Biochemist: The target is a putative tRNA (cytidine(34)-2'-O)-methyltransferase from Deferribacterales.

Target sequence: MTLKVALFEPEIPQNTGNIARLCAGTDVELILIGKLGFSLSDKYLKRAGLDYWEYVTLHKVDTLEQFFSQFPDNIYEYAFLSKFGEKYYTEIPLSDNIITIFGNESSGLPEMIRDRFMDRLYRIPMNDKIRSQNLSNSVAIVLYDILRRNNFGGLF

Starting binder sequence: QKHFDEDKLTDGQFDALMQMYDQLQQSVDEMAEKGASDEEIRKEYKDFKERVEKFLENALEKNEANQ

The two are predicted to dock like this:
Amino acid sequence: MTLKVALFEPEIPQNTGNIARLCAGTDVELILIGKLGFSLSDKYLKRAGLDYWEYVTLHKVDTLEQFFSQFPDNIYEYAFLSKFGEKYYTEIPLSDNIITIFGNESSGLPEMIRDRFMDRLYRIPMNDKIRSQNLSNSVAIVLYDILRRNNFGGLF
Amino acid sequence: QKHFDEDKLTDGQFDALMQMYDQLQQSVDEMAEKGASDEEIRKEYKDFKERVEKFLENALEKNEANQ
Repeated sequence: MTLKVALFEPEIPQNTGNIARLCAGTDVELILIGKLGFSLSDKYLKRAGLDYWEYVTLHKVDTLEQFFSQFPDNIYEYAFLSKFGEKYYTEIPLSDNIITIFGNESSGLPEMIRDRFMDRLYRIPMNDKIRSQNLSNSVAIVLYDILRRNNFGGLF
Repeated sequence: QKHFDEDKLTDGQFDALMQMYDQLQQSVDEMAEKGASDEEIRKEYKDFKERVEKFLENALEKNEANQ
């Protein structure tokens, strides 16, 4: 099983840095889609304490359409995290190649995703006291549920 | 719209920028606790992006003046 995390136009560098650390420690690959709200310069990496970035397999794609072309859904099982999902994240199917896709901090995923991938939307259940879960927390919750269901294969 | 070379920030300027992001996250949490709508929160992110752009413009202009 391979597992990738894709972030759509992430806006807050601390969240992406925390997610990169998650990926480094789990052999999960990281995909960054579209315009970032911050720089991926060497200065950012060094100052965020990202010596572990060398352990991250990072993919940068400029658009959603390039993402679909490079990681096509006839090979990869897509799972989009969205508050509009009818299914819980725990219902994401285990498959040989999984990509979990998260929207940016301010606006989430584009509406076209809802129309195109209605049966691939999953949510993290919450009460109504907060607007949303922090992006890096959301990634950690979803990633470790999938890893747990795969018996932490390759981790110790 | 604008491209800034953030590698040219001083260490102090970079730290200030990271603190601005931390303050945004706290502000958004407070807004949500007070019942702010998705539209109001999206506007806060947009306004913040403008504040970052202004911060970067001022910081980089200052650094060029010191060359």

Structural biologist: Every structure and binding outcome discussed here is a computational prediction, not a measurement.

Biochemist: Binder D11, in the first helix, forms a salt bridge with target R47. What happens to binding in the D11L variant?

Structural biologist: It is predicted to go down, so the starting binder remains our template. Leucine lies against target Y44 and R47, and the binder's nearby loop shifts its backbone hydrogen bonding from target K43 to Y44. Nonpolar contact apparently cannot replace the charge pairing.

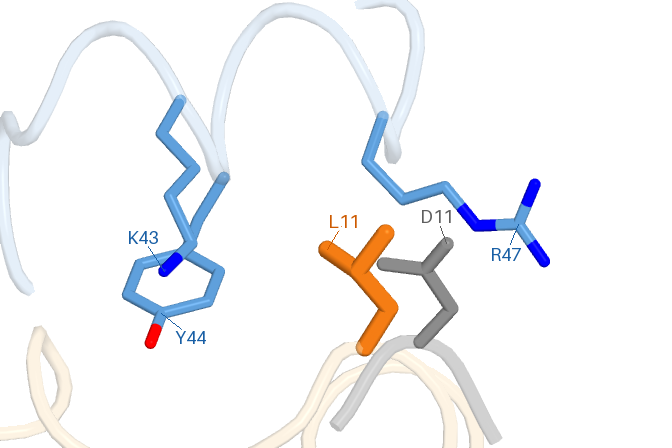
D11L beside target K43, Y44 and R47, with the old side chain gray, the new one orange and target residues blue. In every panel, a dashed line is a polar contact in that particular model; the text goes by what most predictions agree on, which may be fewer bonds.

Biochemist: Binder I41, in the second helix, rests against target R131. What would you expect from I41E?

Structural biologist: Expect weaker binding. The model cannot place this design reliably. Although glutamate could pair with arginine, isoleucine may better suit the hydrocarbon stretch of that side chain.

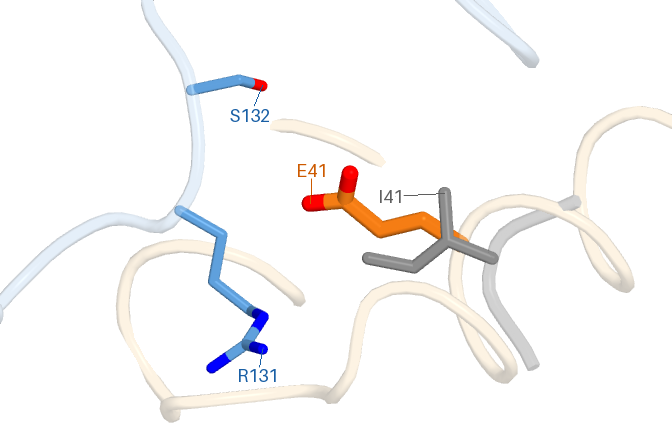
I41E with target R131 and S132.

Biochemist: In the binder's loop, D7 hydrogen-bonds to target S41 and makes a backbone hydrogen bond with K43. Is D7E expected to increase affinity?

Structural biologist: No change is expected, and the template keeps D7. Glutamate retains the bond to target S41 and leans on S41 and K43, so the extra length seems tolerated.

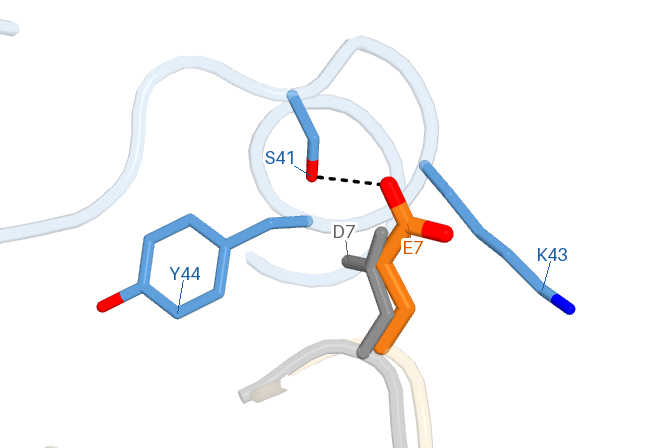
D7E with target S41, K43 and Y44.

Biochemist: Binder T10, also in the loop, only grazes target R47. Is T10E likely to reinforce the interaction?

Structural biologist: No, it is predicted to undermine it. Glutamate finds no lasting partner, and the binder docks differently. Threonine may help set up the start of the first helix, but the contacts alone don't explain the loss.

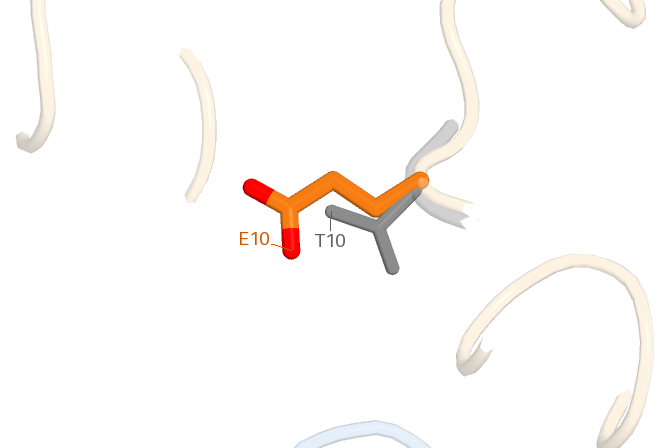
T10E, with the old binder superimposed on the new pose.

Biochemist: Binder Y45, in the second helix, lies against target E105 and S106. How does binding respond to Y45G?

Structural biologist: Predicted binding falls. Glycine holds no contact with the target, and the binder changes its placement. Losing the ring probably removes useful packing, and glycine may also loosen the helix.

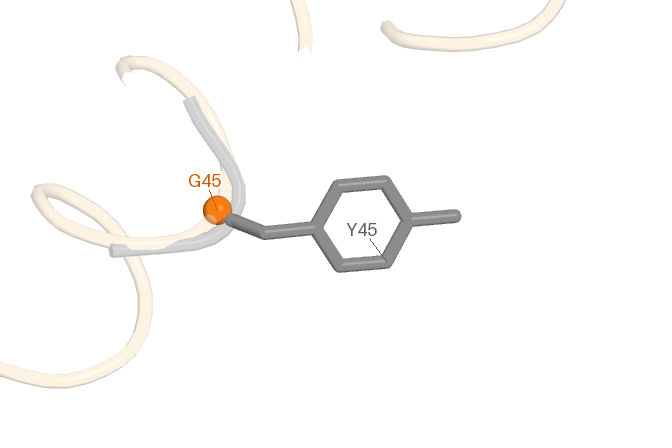
Y45G, with the old binder overlaid on the new pose.

Biochemist: What would you expect from Y45F, which removes only the hydroxyl from that ring beside target E105 and S106?

Structural biologist: Expect stronger binding, probably, and this design becomes the template. Phenylalanine keeps those contacts and adds target E11 and I12, while binder L24 replaces Y21 against target I12. Without a hydroxyl to accommodate, the ring may settle more snugly between these target loops.

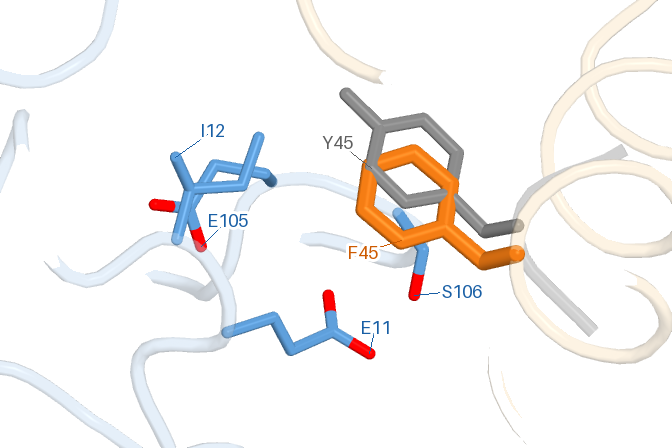
Y45F with target E11, I12, E105 and S106.

Biochemist: In this template, loop residue E6 touches target S39 and Y44 and hydrogen-bonds to the S39 backbone. Should E6W increase affinity?

Structural biologist: Yes, a large increase is expected, and E6W joins the template. Tryptophan lies against target F38 and S39. Binder D7 trades its hydrogen bond to target S41 for one to the D42 backbone, despite the like charges. A broad aromatic surface against target F38 plausibly outweighs the lost polar contacts.

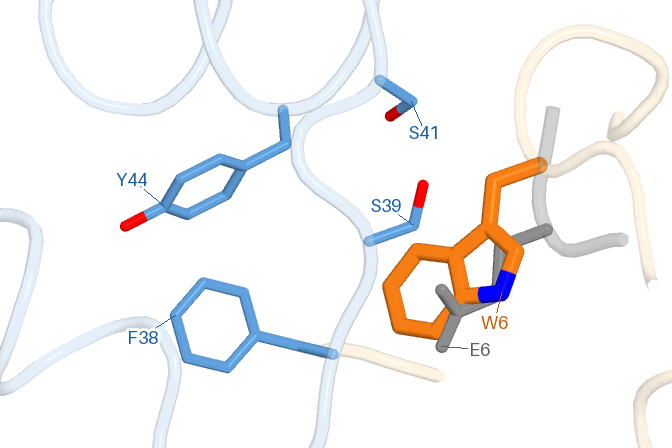
E6W with target F38, S39, S41 and Y44.

Biochemist: Binder K49, in the second helix, sits near another positive charge, target K35. Is K49R likely to reinforce the interaction?

Structural biologist: No, the prediction leaves it about as it is, and the template stays. Arginine forms a salt bridge with target E11, but the cost of taking those charges out of water may cancel the benefit.

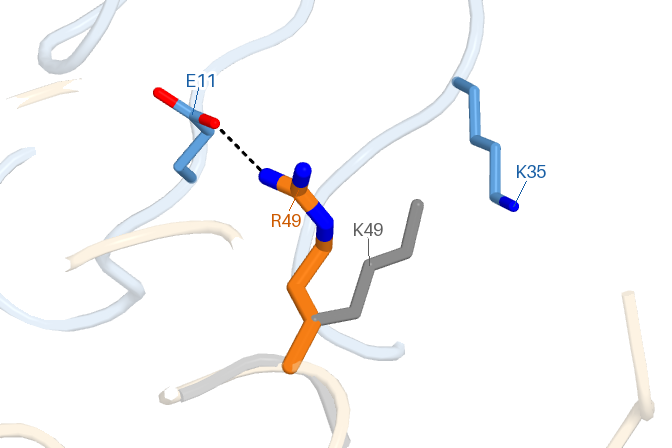
K49R with target E11 and K35.

Biochemist: What happens with K49Q, which removes the binder's charge near target K35?

Structural biologist: Predicted binding stays put, so the template keeps lysine. Glutamine hydrogen-bonds to the target G37 backbone, and binder R42 gains contact with target S106. With lysine, arginine and glutamine performing alike, this position seems to contribute little.

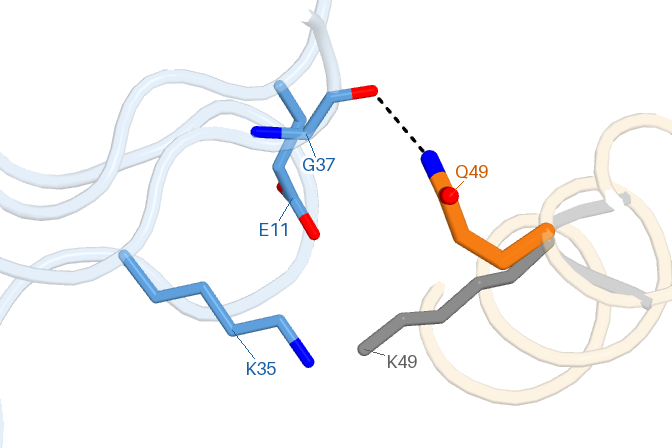
K49Q with target E11, K35 and G37.

Biochemist: Binder D7 contacts target S41, D42 and K43, while binder D11 pairs with target K43 and R47. In the first helix, binder Y21 touches target P13 and bonds to the G37 backbone, and binder L24 meets target I12. What would you expect from D7A, D11R, Y21F and L24P together?

Structural biologist: Expect much weaker binding, with no dependable docking arrangement. Arginine could repel the target's positive residues, alanine and phenylalanine lack side-chain hydrogen bonds, and proline could disrupt the helix. The blame cannot be assigned to any one mutation.

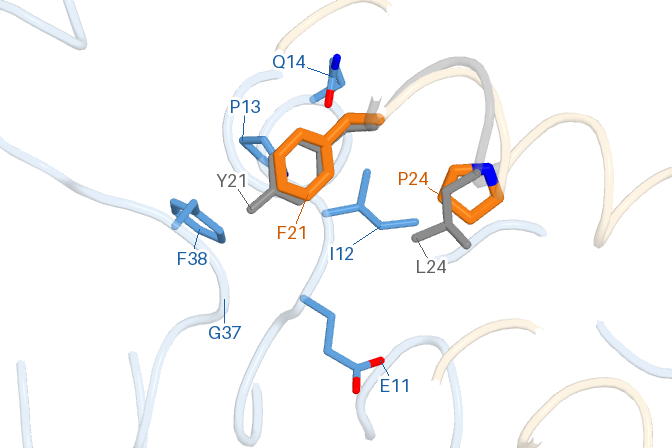
Y21F and L24P with target E11, I12, P13, Q14, G37 and F38.

Biochemist: Binder D22, in the first helix, hydrogen-bonds to target Q14. Is D22G expected to raise affinity?

Structural biologist: No real change is expected, and the template keeps D22. Glycine only brushes target Q14, suggesting that this hydrogen bond is dispensable.

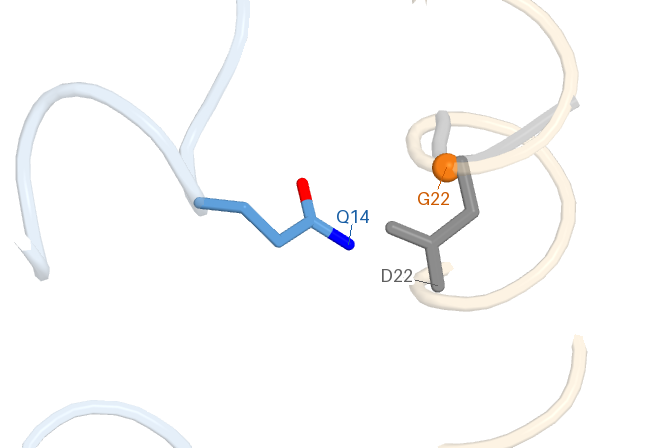
D22G with target Q14.

Biochemist: Binder Y21 rests on target P13 and bonds to the G37 backbone. Is Y21L likely to strengthen the interaction?

Structural biologist: No, it is predicted to undermine it severely, leaving no convincing placement for the binder. Leucine is hydrophobic but has neither the flat ring nor the hydroxyl. Either or both could be what this site needs.

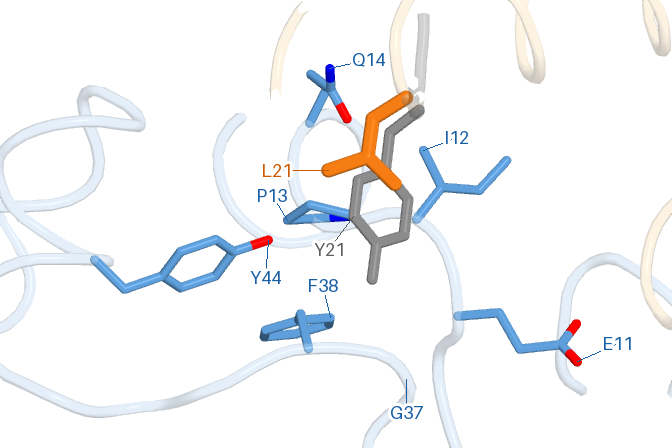
Y21L with target E11, I12, P13, Q14, G37, F38 and Y44.

Biochemist: Binder Q25 touches target I12 and hydrogen-bonds to N15 and N134. What happens if Q25Y is combined with Y21A, I41W and F45K, changing also the residues against target P13, R131 and the patch around I12 and E105, respectively?

Structural biologist: Predicted binding drops sharply, and the complex is too uncertain to read contacts from. Removing the existing rings while adding bulk elsewhere probably spoils the fit, though the individual effects can't be separated.

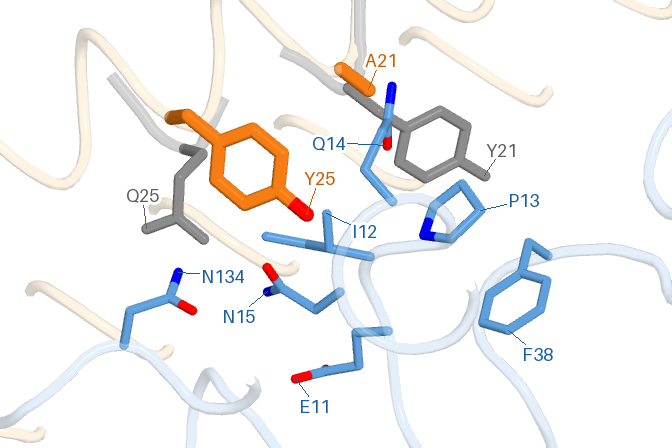
Q25Y and Y21A overlaid on the earlier design's pose, with target E11, I12, P13, Q14, N15, F38 and N134.

Biochemist: In the binder's first helix, F14 lies against target K43, Y44 and R47. Binder S27 has no regular partner, binder A32 touches target R131, and binder K49 is near target K35. What would you expect from F14Y, S27K, A32R and K49R together?

Structural biologist: Expect stronger binding, and all four enter the template. Binder Y14 keeps the same neighbours, and K27 stays free. Binder R32 hydrogen-bonds to target S132 and the E105 backbone, and binder R49 pairs with target E11, although binder D38 loses its salt bridge to target R131. The reach of R32 is a plausible explanation, since K49R alone is neutral, but no single mutation can take the credit.

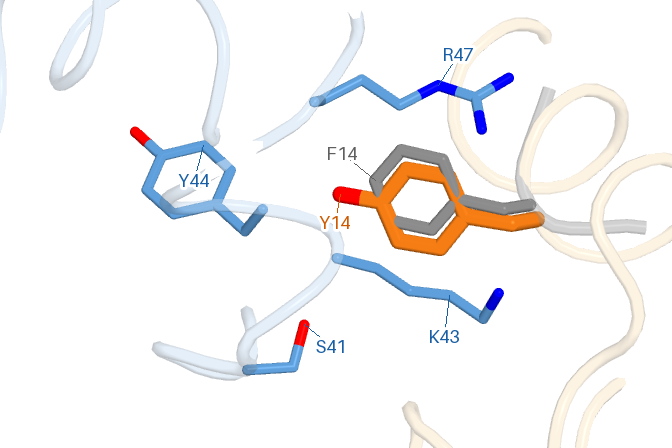
F14Y with target S41, K43, Y44 and R47.

Biochemist: Binder L9, in the loop, makes a backbone hydrogen bond with target K43. Is L9V expected to increase affinity?

Structural biologist: No, a large decrease is expected. The backbone bond moves to target Y44, binder W6 loses target F38, and binder D7 loses its packing against target S41 and its bond to the D42 backbone. Valine branches close to the main chain and may reshape the loop, displacing its neighbours.

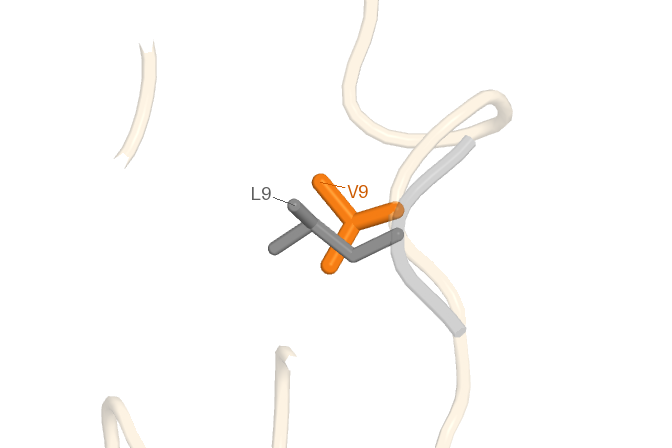
Close-up of L9V in the binder.

Biochemist: Binder M18, in the first helix, presses against target P13 and has a backbone hydrogen bond with Q14. Is M18E likely to reinforce the interaction?

Structural biologist: No, the modelled interaction is far weaker. The backbone bond survives, but contact with target P13 disappears, and binder W6 and D7 rearrange their contacts. A carboxylate is probably a poor substitute for methionine against the nonpolar proline ring.

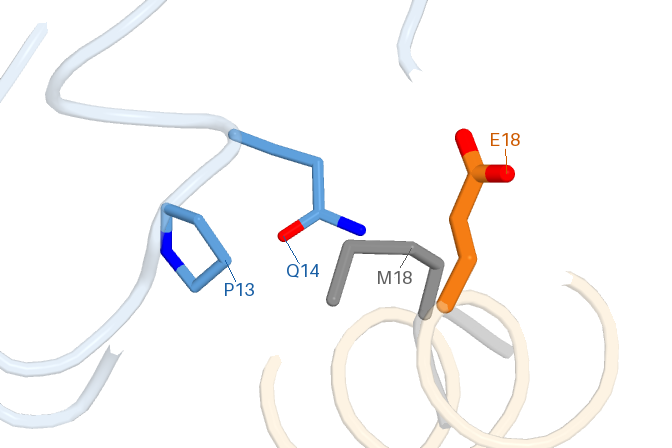
M18E with target P13 and Q14.

Biochemist: Binder E33, late in the first helix, skims target K129 and I130. What happens to binding with E33A?

Structural biologist: It is predicted to stay about level, so the template is unchanged. Alanine has only glancing contact with target K129, which fits a peripheral position.

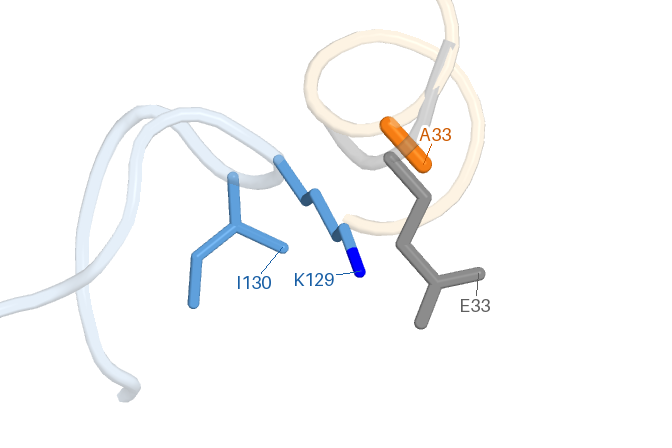
E33A with target K129 and I130.

Biochemist: Binder H3, in the loop, has no stable target contact. Binder D22 bonds to target Q14, binder R32 to target E105 and S132, and binder F45 nestles against target E11, I12, E105 and S106. What would you expect from H3N, D22G, R32H and F45A together?

Structural biologist: Expect weaker binding. Binder H32 touches target S132 without the former hydrogen bonds, and binder A45 scarcely reaches target E11 and S106. New contacts from binder Y21 to target G37 and binder V28 to target S106 apparently don't compensate. D22G alone is neutral on an earlier template, so I suspect F45A and R32H, though neither is isolated.

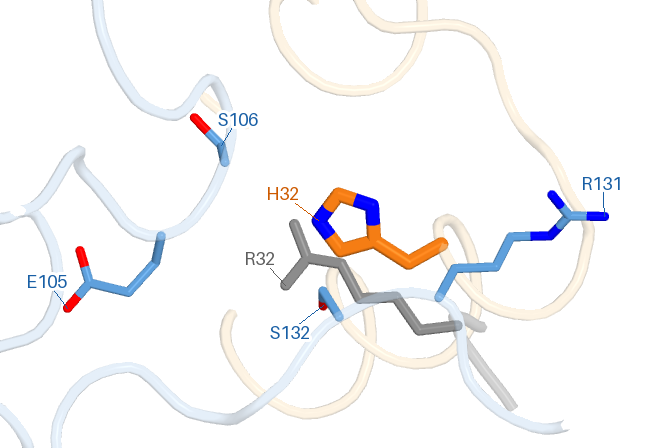
R32H with target E105, S106, R131 and S132.

Biochemist: Which design is best overall?

Structural biologist: The template carrying E6W, F14Y, S27K, A32R, Y45F and K49R. It is predicted to bind far better than the starting binder, and its interface is modelled with confidence.

Its sequence is: QKHFDWDKLTDGQYDALMQMYDQLQQKVDEMREKGASDEEIRKEFKDFRERVEKFLENALEKNEANQ

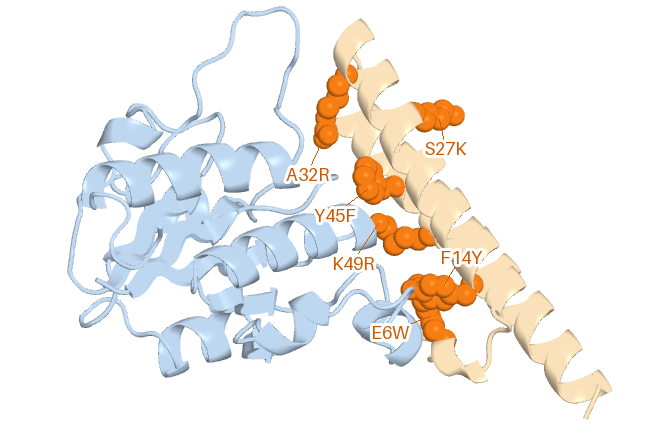
The final complex, with the target pale blue, the binder pale orange and side chains that differ from the start as orange spheres.

Biochemist: So what does this target want from a binder?

Structural biologist: The predictions favor aromatic and nonpolar side chains at a few binder positions: tryptophan at 6 against target F38, methionine at 18 against target P13, tyrosine at 21 against target P13 and the G37 backbone, and phenylalanine at 45 among target E11, I12, E105 and S106. They also favor keeping binder I41 beside target R131, and binder L9, which seems to hold the loop in shape.

For polar contacts, they favor aspartate at binder position 11, facing target K43 and R47. The best design also has binder Y14 on that patch, Q25 bonding to target N15 and N134, and binder R32 reaching target E105 and S132, though their separate contributions are unknown. Binder positions 7, 22, 33 and 49 tolerate the single mutations tried without a predicted gain.

The predictions argue against stripping the rings from binder positions 21 and 45, placing glutamate at 10, 18 or 41, trading the charge at 11 for leucine, or assuming that a small loop mutation such as L9V is harmless.